# Fitting a minibinder to the helical face of a head-tail connector protein

This site on a head-tail connector protein mixes oily side chains with charged ones, most of them acidic. A binder has to cover the nonpolar surface without stranding the neighboring charges away from water. All structures and binding outcomes here come from computation, and none has been measured.

Target sequence: MPLPITLADAKAQCRIPDRDTAEDALLQSYLVVAGAVFEKLSKRSFDATGDEALTAGELAIAGQWLLLMVAHLYDTRQPVITDVRAVSVEVPKTLDFLMDLIRVPSL

Starting minibinder, 93 residues: SEDAIRDFLKKLRDVFKENRDDDDDDNEFAKILKKLLDNPELYLKDIKAFKDALKKLIDTPEFAKLVADNPKLLAKIVKLMLDAYDEIEKAQQ

Predicted complex (target, then binder):
Amino acid sequence: MPLPITLADAKAQCRIPDRDTAEDALLQSYLVVAGAVFEKLSKRSFDATGDEALTAGELAIAGQWLLLMVAHLYDTRQPVITDVRAVSVEVPKTLDFLMDLIRVPSL
Amino acid sequence: SEDAIRDFLKKLRDVFKENRDDDDDDNEFAKILKKLLDNPELYLKDIKAFKDALKKLIDTPEFAKLVADNPKLLAKIVKLMLDAYDEIEKAQQ
């Protein structure tokens, strides 16, 4: 399933003009990483259907989380990660707050 | 403080009211926000209940319509929710 934000959204967040494609591959890698980290931390999936699917409001919040996460990775110039499951990054407080609004509690 | 939490929630209410096509206060978003504004002392002692109320706010159809119609407002809404949440978190220490 596609993420609720696009490469163009990520470029706008990072203040990169649409016509400047020099870093598109890097930003796409950050989107993949951000998506994987979101699913791991939230215990939610963008592929979920029915009662487990993110609601429209939750998707809006998840989109904001993803934009901020990609901008964070870009601002810190994080290297391209080949195994997204092993990503370890310091997450700003705003990202933690947004995650708490979506996360399924552990049992 | 209780007053600071009320101030942030009032600003959130104002953002919601100012950016809707109608003045109908009989919607689920407004009802949840009114409960938060009327009972801040309950949420000063129960940050989980406050967080659960915020989850309910984002799940309302009124929130979904507001952010779909006004995408630039989402960051402002998140900041107001976070500011109120931070005040409650400080009170828990």

Target residues are labeled as such, and all others belong to the binder. At the start, Leu54, Met81, Leu82 and Tyr85 surround target Phe97, while Asp86 and Glu89 form salt bridges with target Lys93. Each variant is built on the running best and compared with it, and its changes carry forward only if it improves on that design.

## The hydrophobic patch and its borders

The thing to know about L54R + K55E + A75N is that it greatly weakens the predicted interaction. Leu54 originally rests on target Phe97 and Leu101, Lys55 lies against that same leucine, and Ala75 grazes target Gln64. The variant cannot be placed reliably. Plausibly, arginine brings charge into an oily patch while glutamate repels nearby acids.

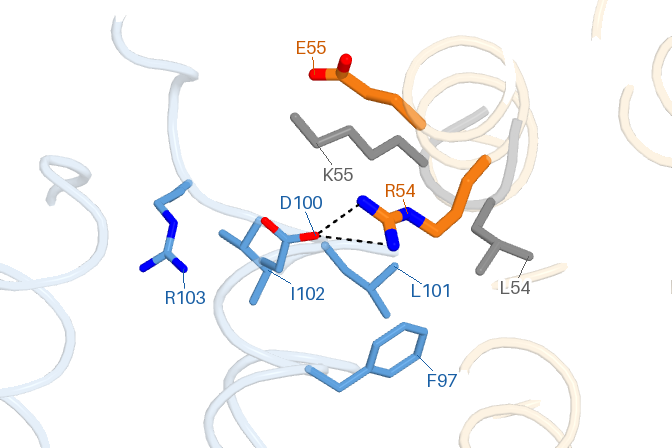
L54R + K55E near target Phe97, Asp100 and Leu101, with old side chains gray, new ones orange and target residues blue. Each close-up shows one of several predicted models, with close polar atoms joined by dashes; some don't hold up in repeat predictions, and the text doesn't count them.

Following F63I + A64I + D86E, predicted binding is sharply reduced. Before the changes, Phe63 covers target Gly57, Ala64 brushes target Ala56 and Gly57, and Asp86 pairs with target Lys93. No dependable binding geometry emerges afterward. Glycine leaves backbone exposed, which a flat ring may cover better than branched isoleucine.

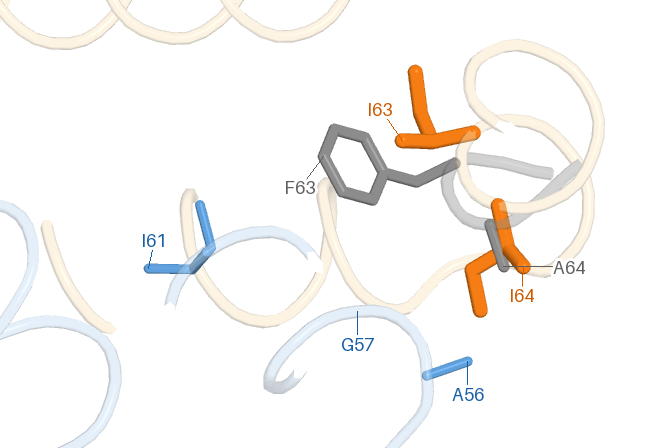
F63I + A64I beside target Ala56, Gly57 and Ile61.

When F63L + A75S is evaluated, it badly hurts modelled binding. The ring over target Gly57 is removed again, the alanine near target Gln64 becomes polar, and the binder's placement is uncertain. Suspicion falls on losing Phe63, although that change is not tested alone.

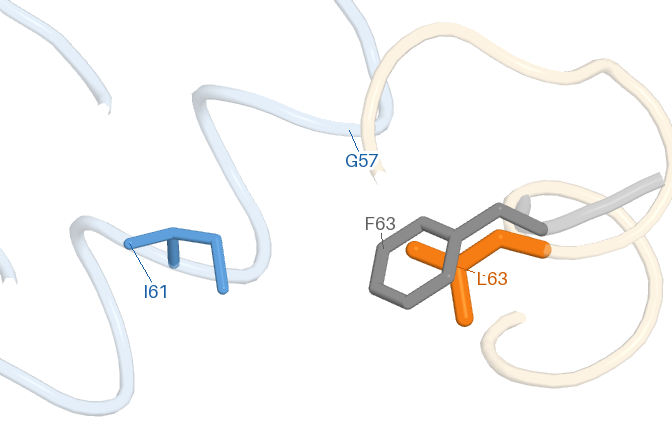
F63L beside target Gly57 and Ile61.

Once L54A + L82A is in the sequence, affinity is expected to be lower. Ala82 still meets target Thr94 and Phe97, but Ala54 hardly reaches target Phe97 and Leu101. Phe50 gains contact with target Phe97, apparently too little to replace the lost nonpolar bulk.

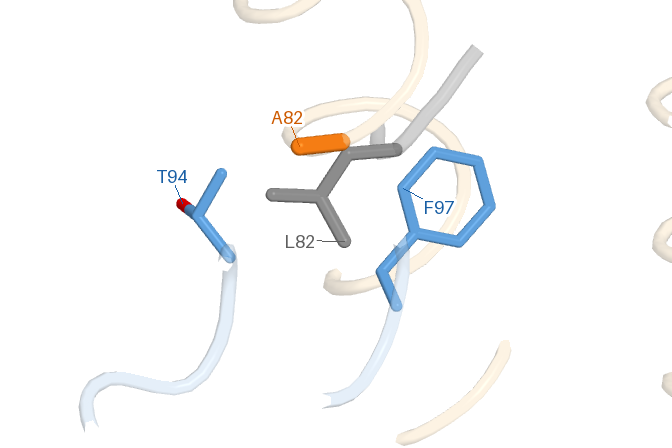
L82A opposite target Thr94 and Phe97.

The point about D59E + L74F is that it weakens the computed interaction. Leu74 touches target Ala60, and Phe74 also reaches target Ile61 and Gln64, while Lys51 and Leu82 gain packing elsewhere. Glu59 keeps a negative charge beside target Glu58. These contacts do not explain the loss, a reminder that touching more need not mean fitting better.

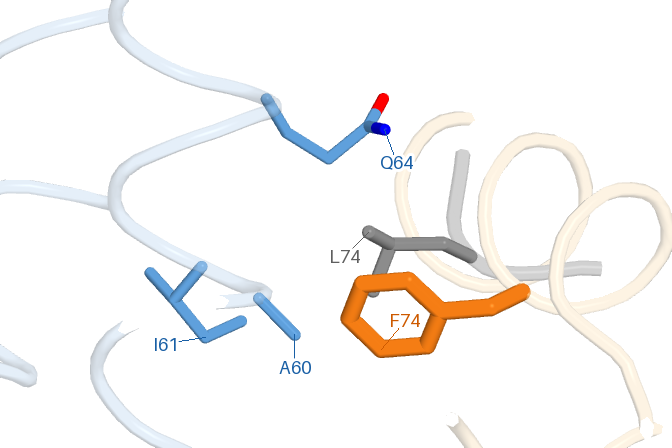
L74F among target Ala60, Ile61 and Gln64.

## Along the target helix from Lys93 to Leu101

Following L36M + L82F + D86E, predicted binding is essentially unaltered. Phe82 keeps leucine's contacts with target Thr94 and Phe97 and adds target Lys93. However, Glu86 loses the salt bridge to that lysine, and Lys51 slips off target Asp100, so gains and losses may cancel. Position 36 makes no lasting contact.

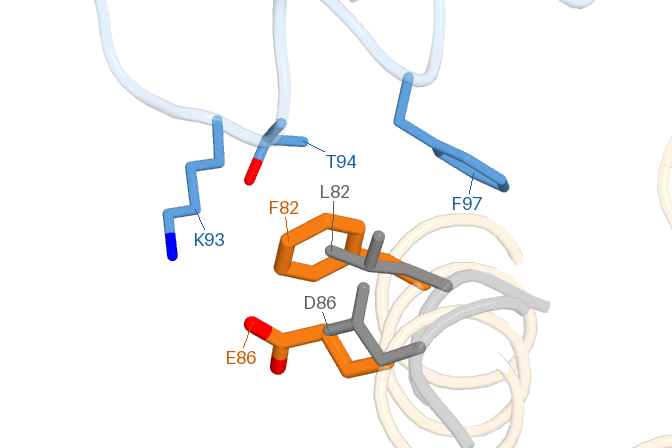
L82F + D86E beside target Lys93, Thr94 and Phe97.

On evaluation, P61K + L82Y helps predicted binding, and both changes enter the running best. Tyr82 adds target Lys93 to leucine's contacts with target Thr94 and Phe97, while position 61 stays off the interface. A broad ring with a polar tip plausibly suits this boundary between oily and charged surface, though Lys61 could contribute indirectly.

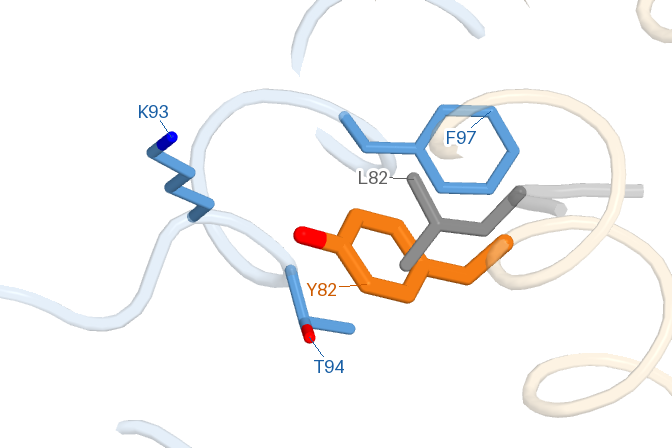
L82Y beside target Lys93, Thr94 and Phe97.

Once F16Y + K55R + L73V is in place, computed affinity is about the same, so these changes are set aside. Arg55 retains lysine's contact with target Leu101 and adds a salt bridge to target Asp100 and a hydrogen bond to its backbone. Positions 16 and 73 lack steady target contacts. Either the new bonds are worth little, or the other changes offset them.

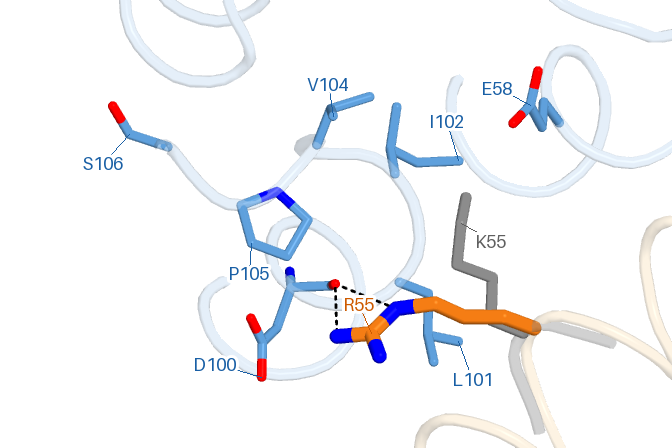
K55R near target Asp100, Leu101 and Val104.

The thing to know about L54E + Y82L is that it severely weakens the modelled interaction. Glu54 only skims target Phe97 and Leu101, where leucine sat snugly. Leu82 keeps target Phe97 but gives up target Lys93 and Thr94, and Val78 loses target Gln64. Both an acid facing nonpolar surface and the missing ring are likely costs.

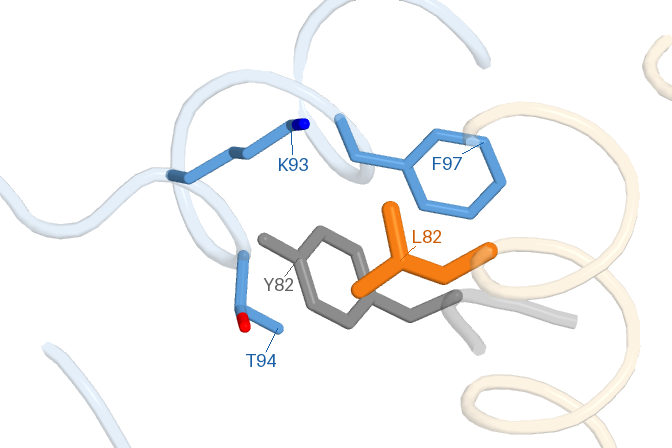
Y82L opposite target Lys93, Thr94 and Phe97.

Following K55L + M81L, predicted binding is greatly reduced. Lys55 and Met81 lie against target Leu101 and Phe97, respectively, but the variant yields no trustworthy complex to compare. Leucine may lack the reach and flexibility of these unbranched chains, and it removes a positive charge near target acids.

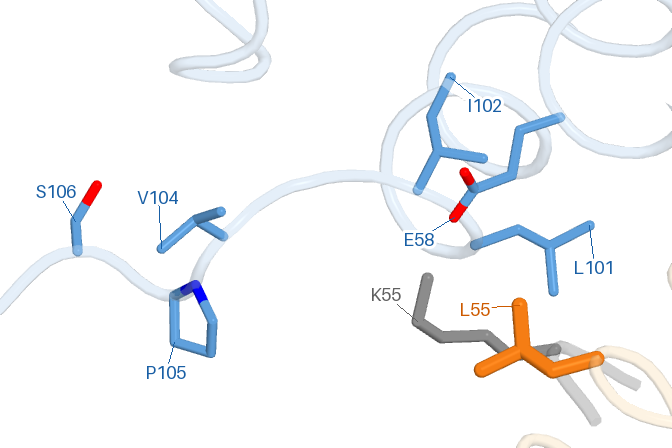
K55L near target Glu58, Leu101 and Ile102.

## Target Ile61 and the acidic rim

Evaluation of I58L + L74I shows that it hurts computed binding. Position 58 still meets target Ile61 and Leu101, and position 74 still meets target Ala60. The contacts offer no explanation, although moving a side chain's branch point can alter fit and helix stability.

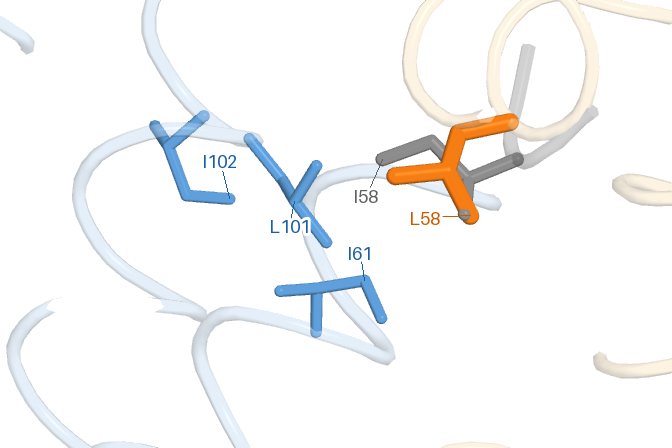
I58L beside target Ile61, Leu101 and Ile102.

Once K56S + F63N + Y85M is in the sequence, expected affinity is far lower. Lys56 has no steady target partner, but Phe63 covers target Gly57 and Tyr85 leans on target Phe97. With both rings gone, the binder has no convincing placement, which fits the earlier suspicion about Phe63.

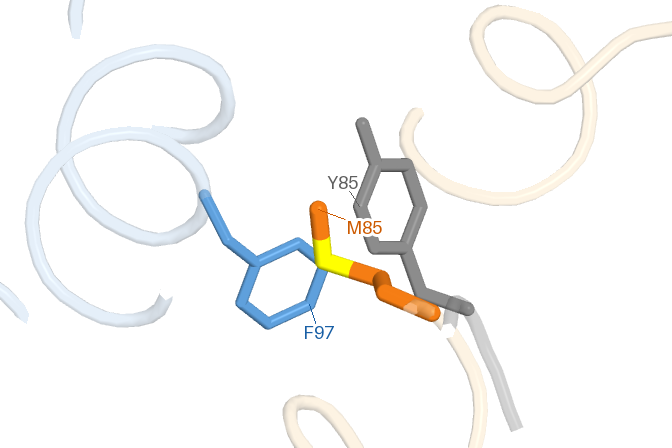
Y85M near target Phe97, with the variant laid onto the earlier design's pose.

The point about D59E + A75G is that it leaves the predicted interaction much as it was. Glu59, like aspartate, sits close to target Glu58, and Gly75, like alanine, only grazes target Gln64. Lengthening the acid presumably does nothing to relieve the repulsion.

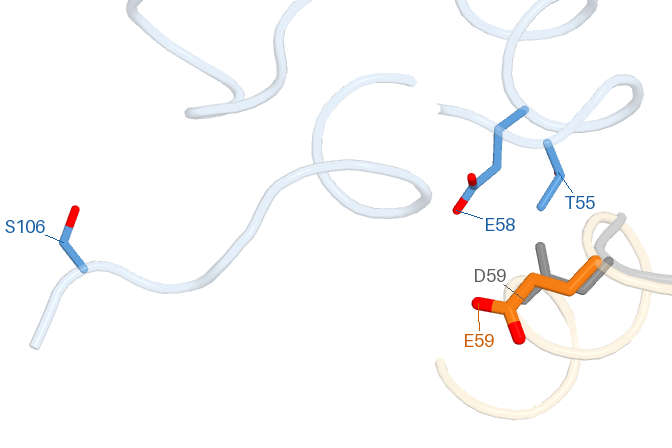
D59E near target Thr55, Glu58 and Ser106.

Following K55R + P71L + Y85H, predicted binding is enhanced, and all three changes join the running best. Arg55 keeps target Leu101, again bonds to the side chain and backbone of target Asp100, and reaches target Val104. Leu71 settles against target Asp9 and Leu67, where proline had no steady contact. His85 replaces tyrosine against target Phe97. Since K55R brought no net gain in its earlier combination, the new leucine contacts are an attractive but unproven explanation.

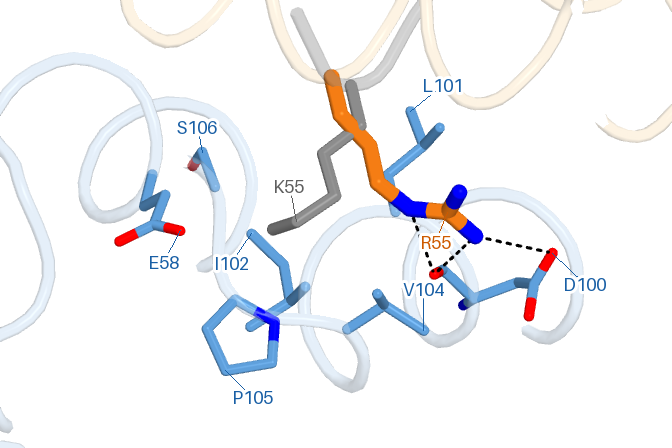
K55R beside target Asp100, Leu101 and Val104.

When F16Y + D59N is evaluated, it helps modelled binding and becomes the running best. Asp59 by now hydrogen-bonds to target Thr55, and Asn59 preserves that bond while also resting against target Glu58. The neutral amide probably removes repulsion while keeping a similar shape. Tyr16 stays off the interface, though an indirect contribution is possible.

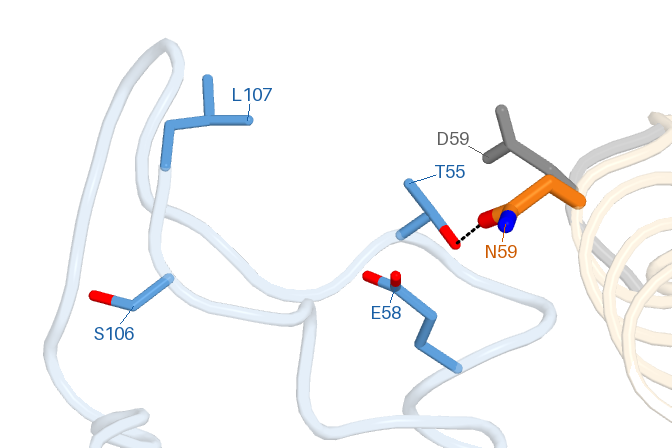
D59N beside target Thr55 and Glu58.

## Around target Gly57 and Phe97

Once L54Y + F63W + L71I is introduced, predicted affinity is lower. All three positions keep their partners, and Trp63 even adds a hydrogen bond to the backbone of target Gly57. However, Asn59 loses its packing against target Glu58, and Ala64 leaves target Ala56. The larger rings may push their neighbors away.

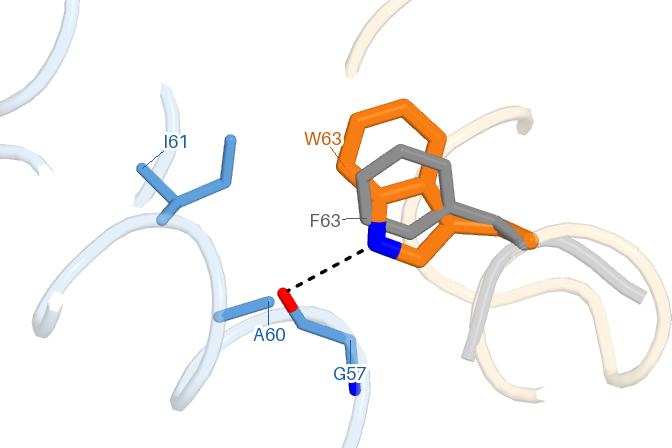
F63W beside target Gly57, Ala60 and Ile61.

The thing to know about A75I + Y82R is that it greatly weakens the computed interaction. Arg82 keeps target Thr94 and Phe97 and hydrogen-bonds to the threonine, but loses target Lys93, possibly through charge repulsion. Ile75 still only brushes target Gln64. Ile58 gains target Leu101, while Leu71 loses target Asp9 and Leu74 loses target Gln64, suggesting that the binder's last helix sits less well.

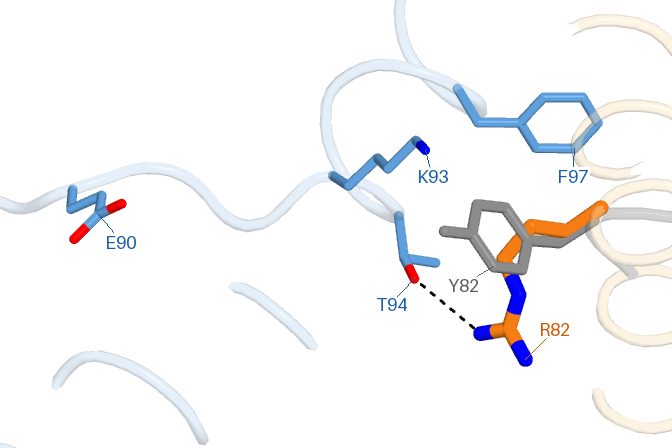
Y82R among target Glu90, Lys93, Thr94 and Phe97.

Following R55Y + I58F, modelled binding falls steeply. The changes remove the arginine that bonds to target Asp100 and enlarge the residue against target Ile61. Crowding by two rings is plausible, but the resulting complex is too uncertain to show it.

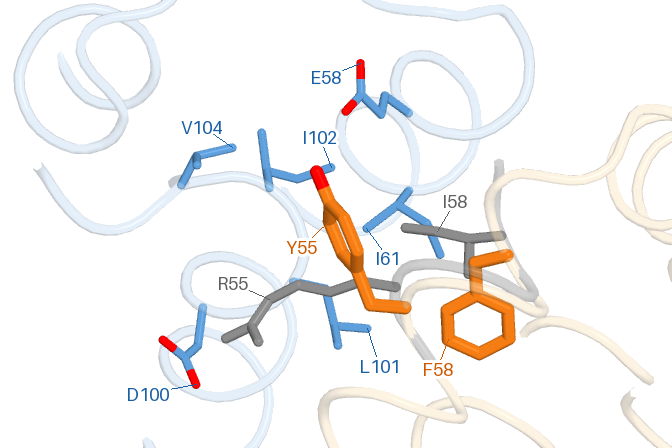
R55Y + I58F near target Ile61, Asp100 and Leu101, with the variant laid onto the earlier design's pose.

On evaluation, R55K + N59D + Y82I badly hurts predicted binding. Lys55 loses the bonds to target Asp100, Asp59 returns a like charge beside target Glu58, and Ile82 misses target Lys93. Leu54 and Ala64 also lose contacts, although Lys51 gains target Phe97. The damage cannot be assigned to any one change.

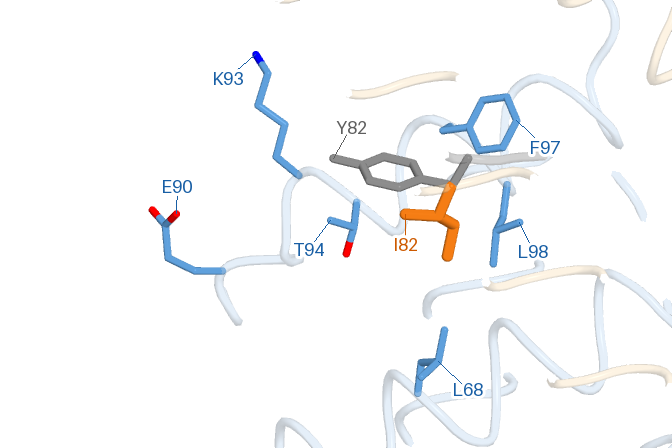
Y82I near target Lys93, Thr94, Phe97 and Leu98.

## The interface as a whole

The best design carries F16Y + K55R + D59N + P61K + P71L + L82Y + Y85H. It is predicted to bind far better than the start, and its interface is modelled with confidence.

Final sequence: SEDAIRDFLKKLRDVYKENRDDDDDDNEFAKILKKLLDNPELYLKDIKAFKDALRKLINTKEFAKLVADNLKLLAKIVKLMYDAHDEIEKAQQ

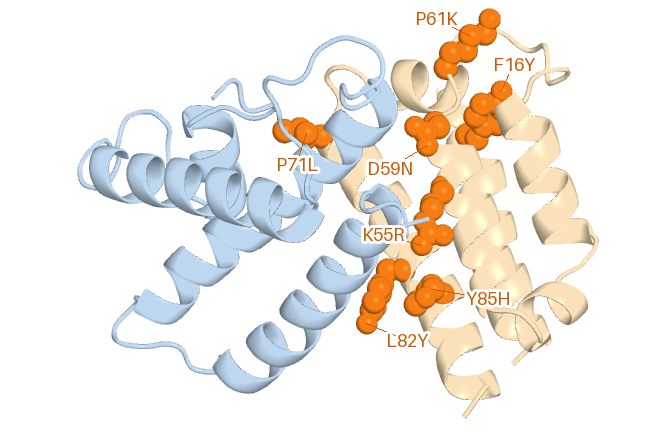
The final complex, with the target pale blue, the binder pale orange and side chains that differ from the start as orange spheres.

The predictions favor a closely fitted nonpolar center. Leu54, Met81, Tyr82 and His85 surround target Phe97, Ile58 and Phe63 cover target Ile61, and Leu74 and Val78 meet target Ala60 and Leu98, respectively. Phenylalanine is the preferred cover for target Gly57, since every variant replacing it fares worse.

At the rim, they favor tyrosine at 82 reaching target Lys93, arginine at 55 joining Lys51 at target Asp100, a neutral amide at 59 beside target Thr55 and Glu58, and leucine at 71 extending to target Asp9 and Leu67. Because the changes come in groups, each preference is an inference.

The predictions argue against charge or a very different size at 54, reshaping 58 or 74, an acid at 59, and trading the ring at 82 for an aliphatic or positive side chain. They favor added contacts mainly when the existing packing survives.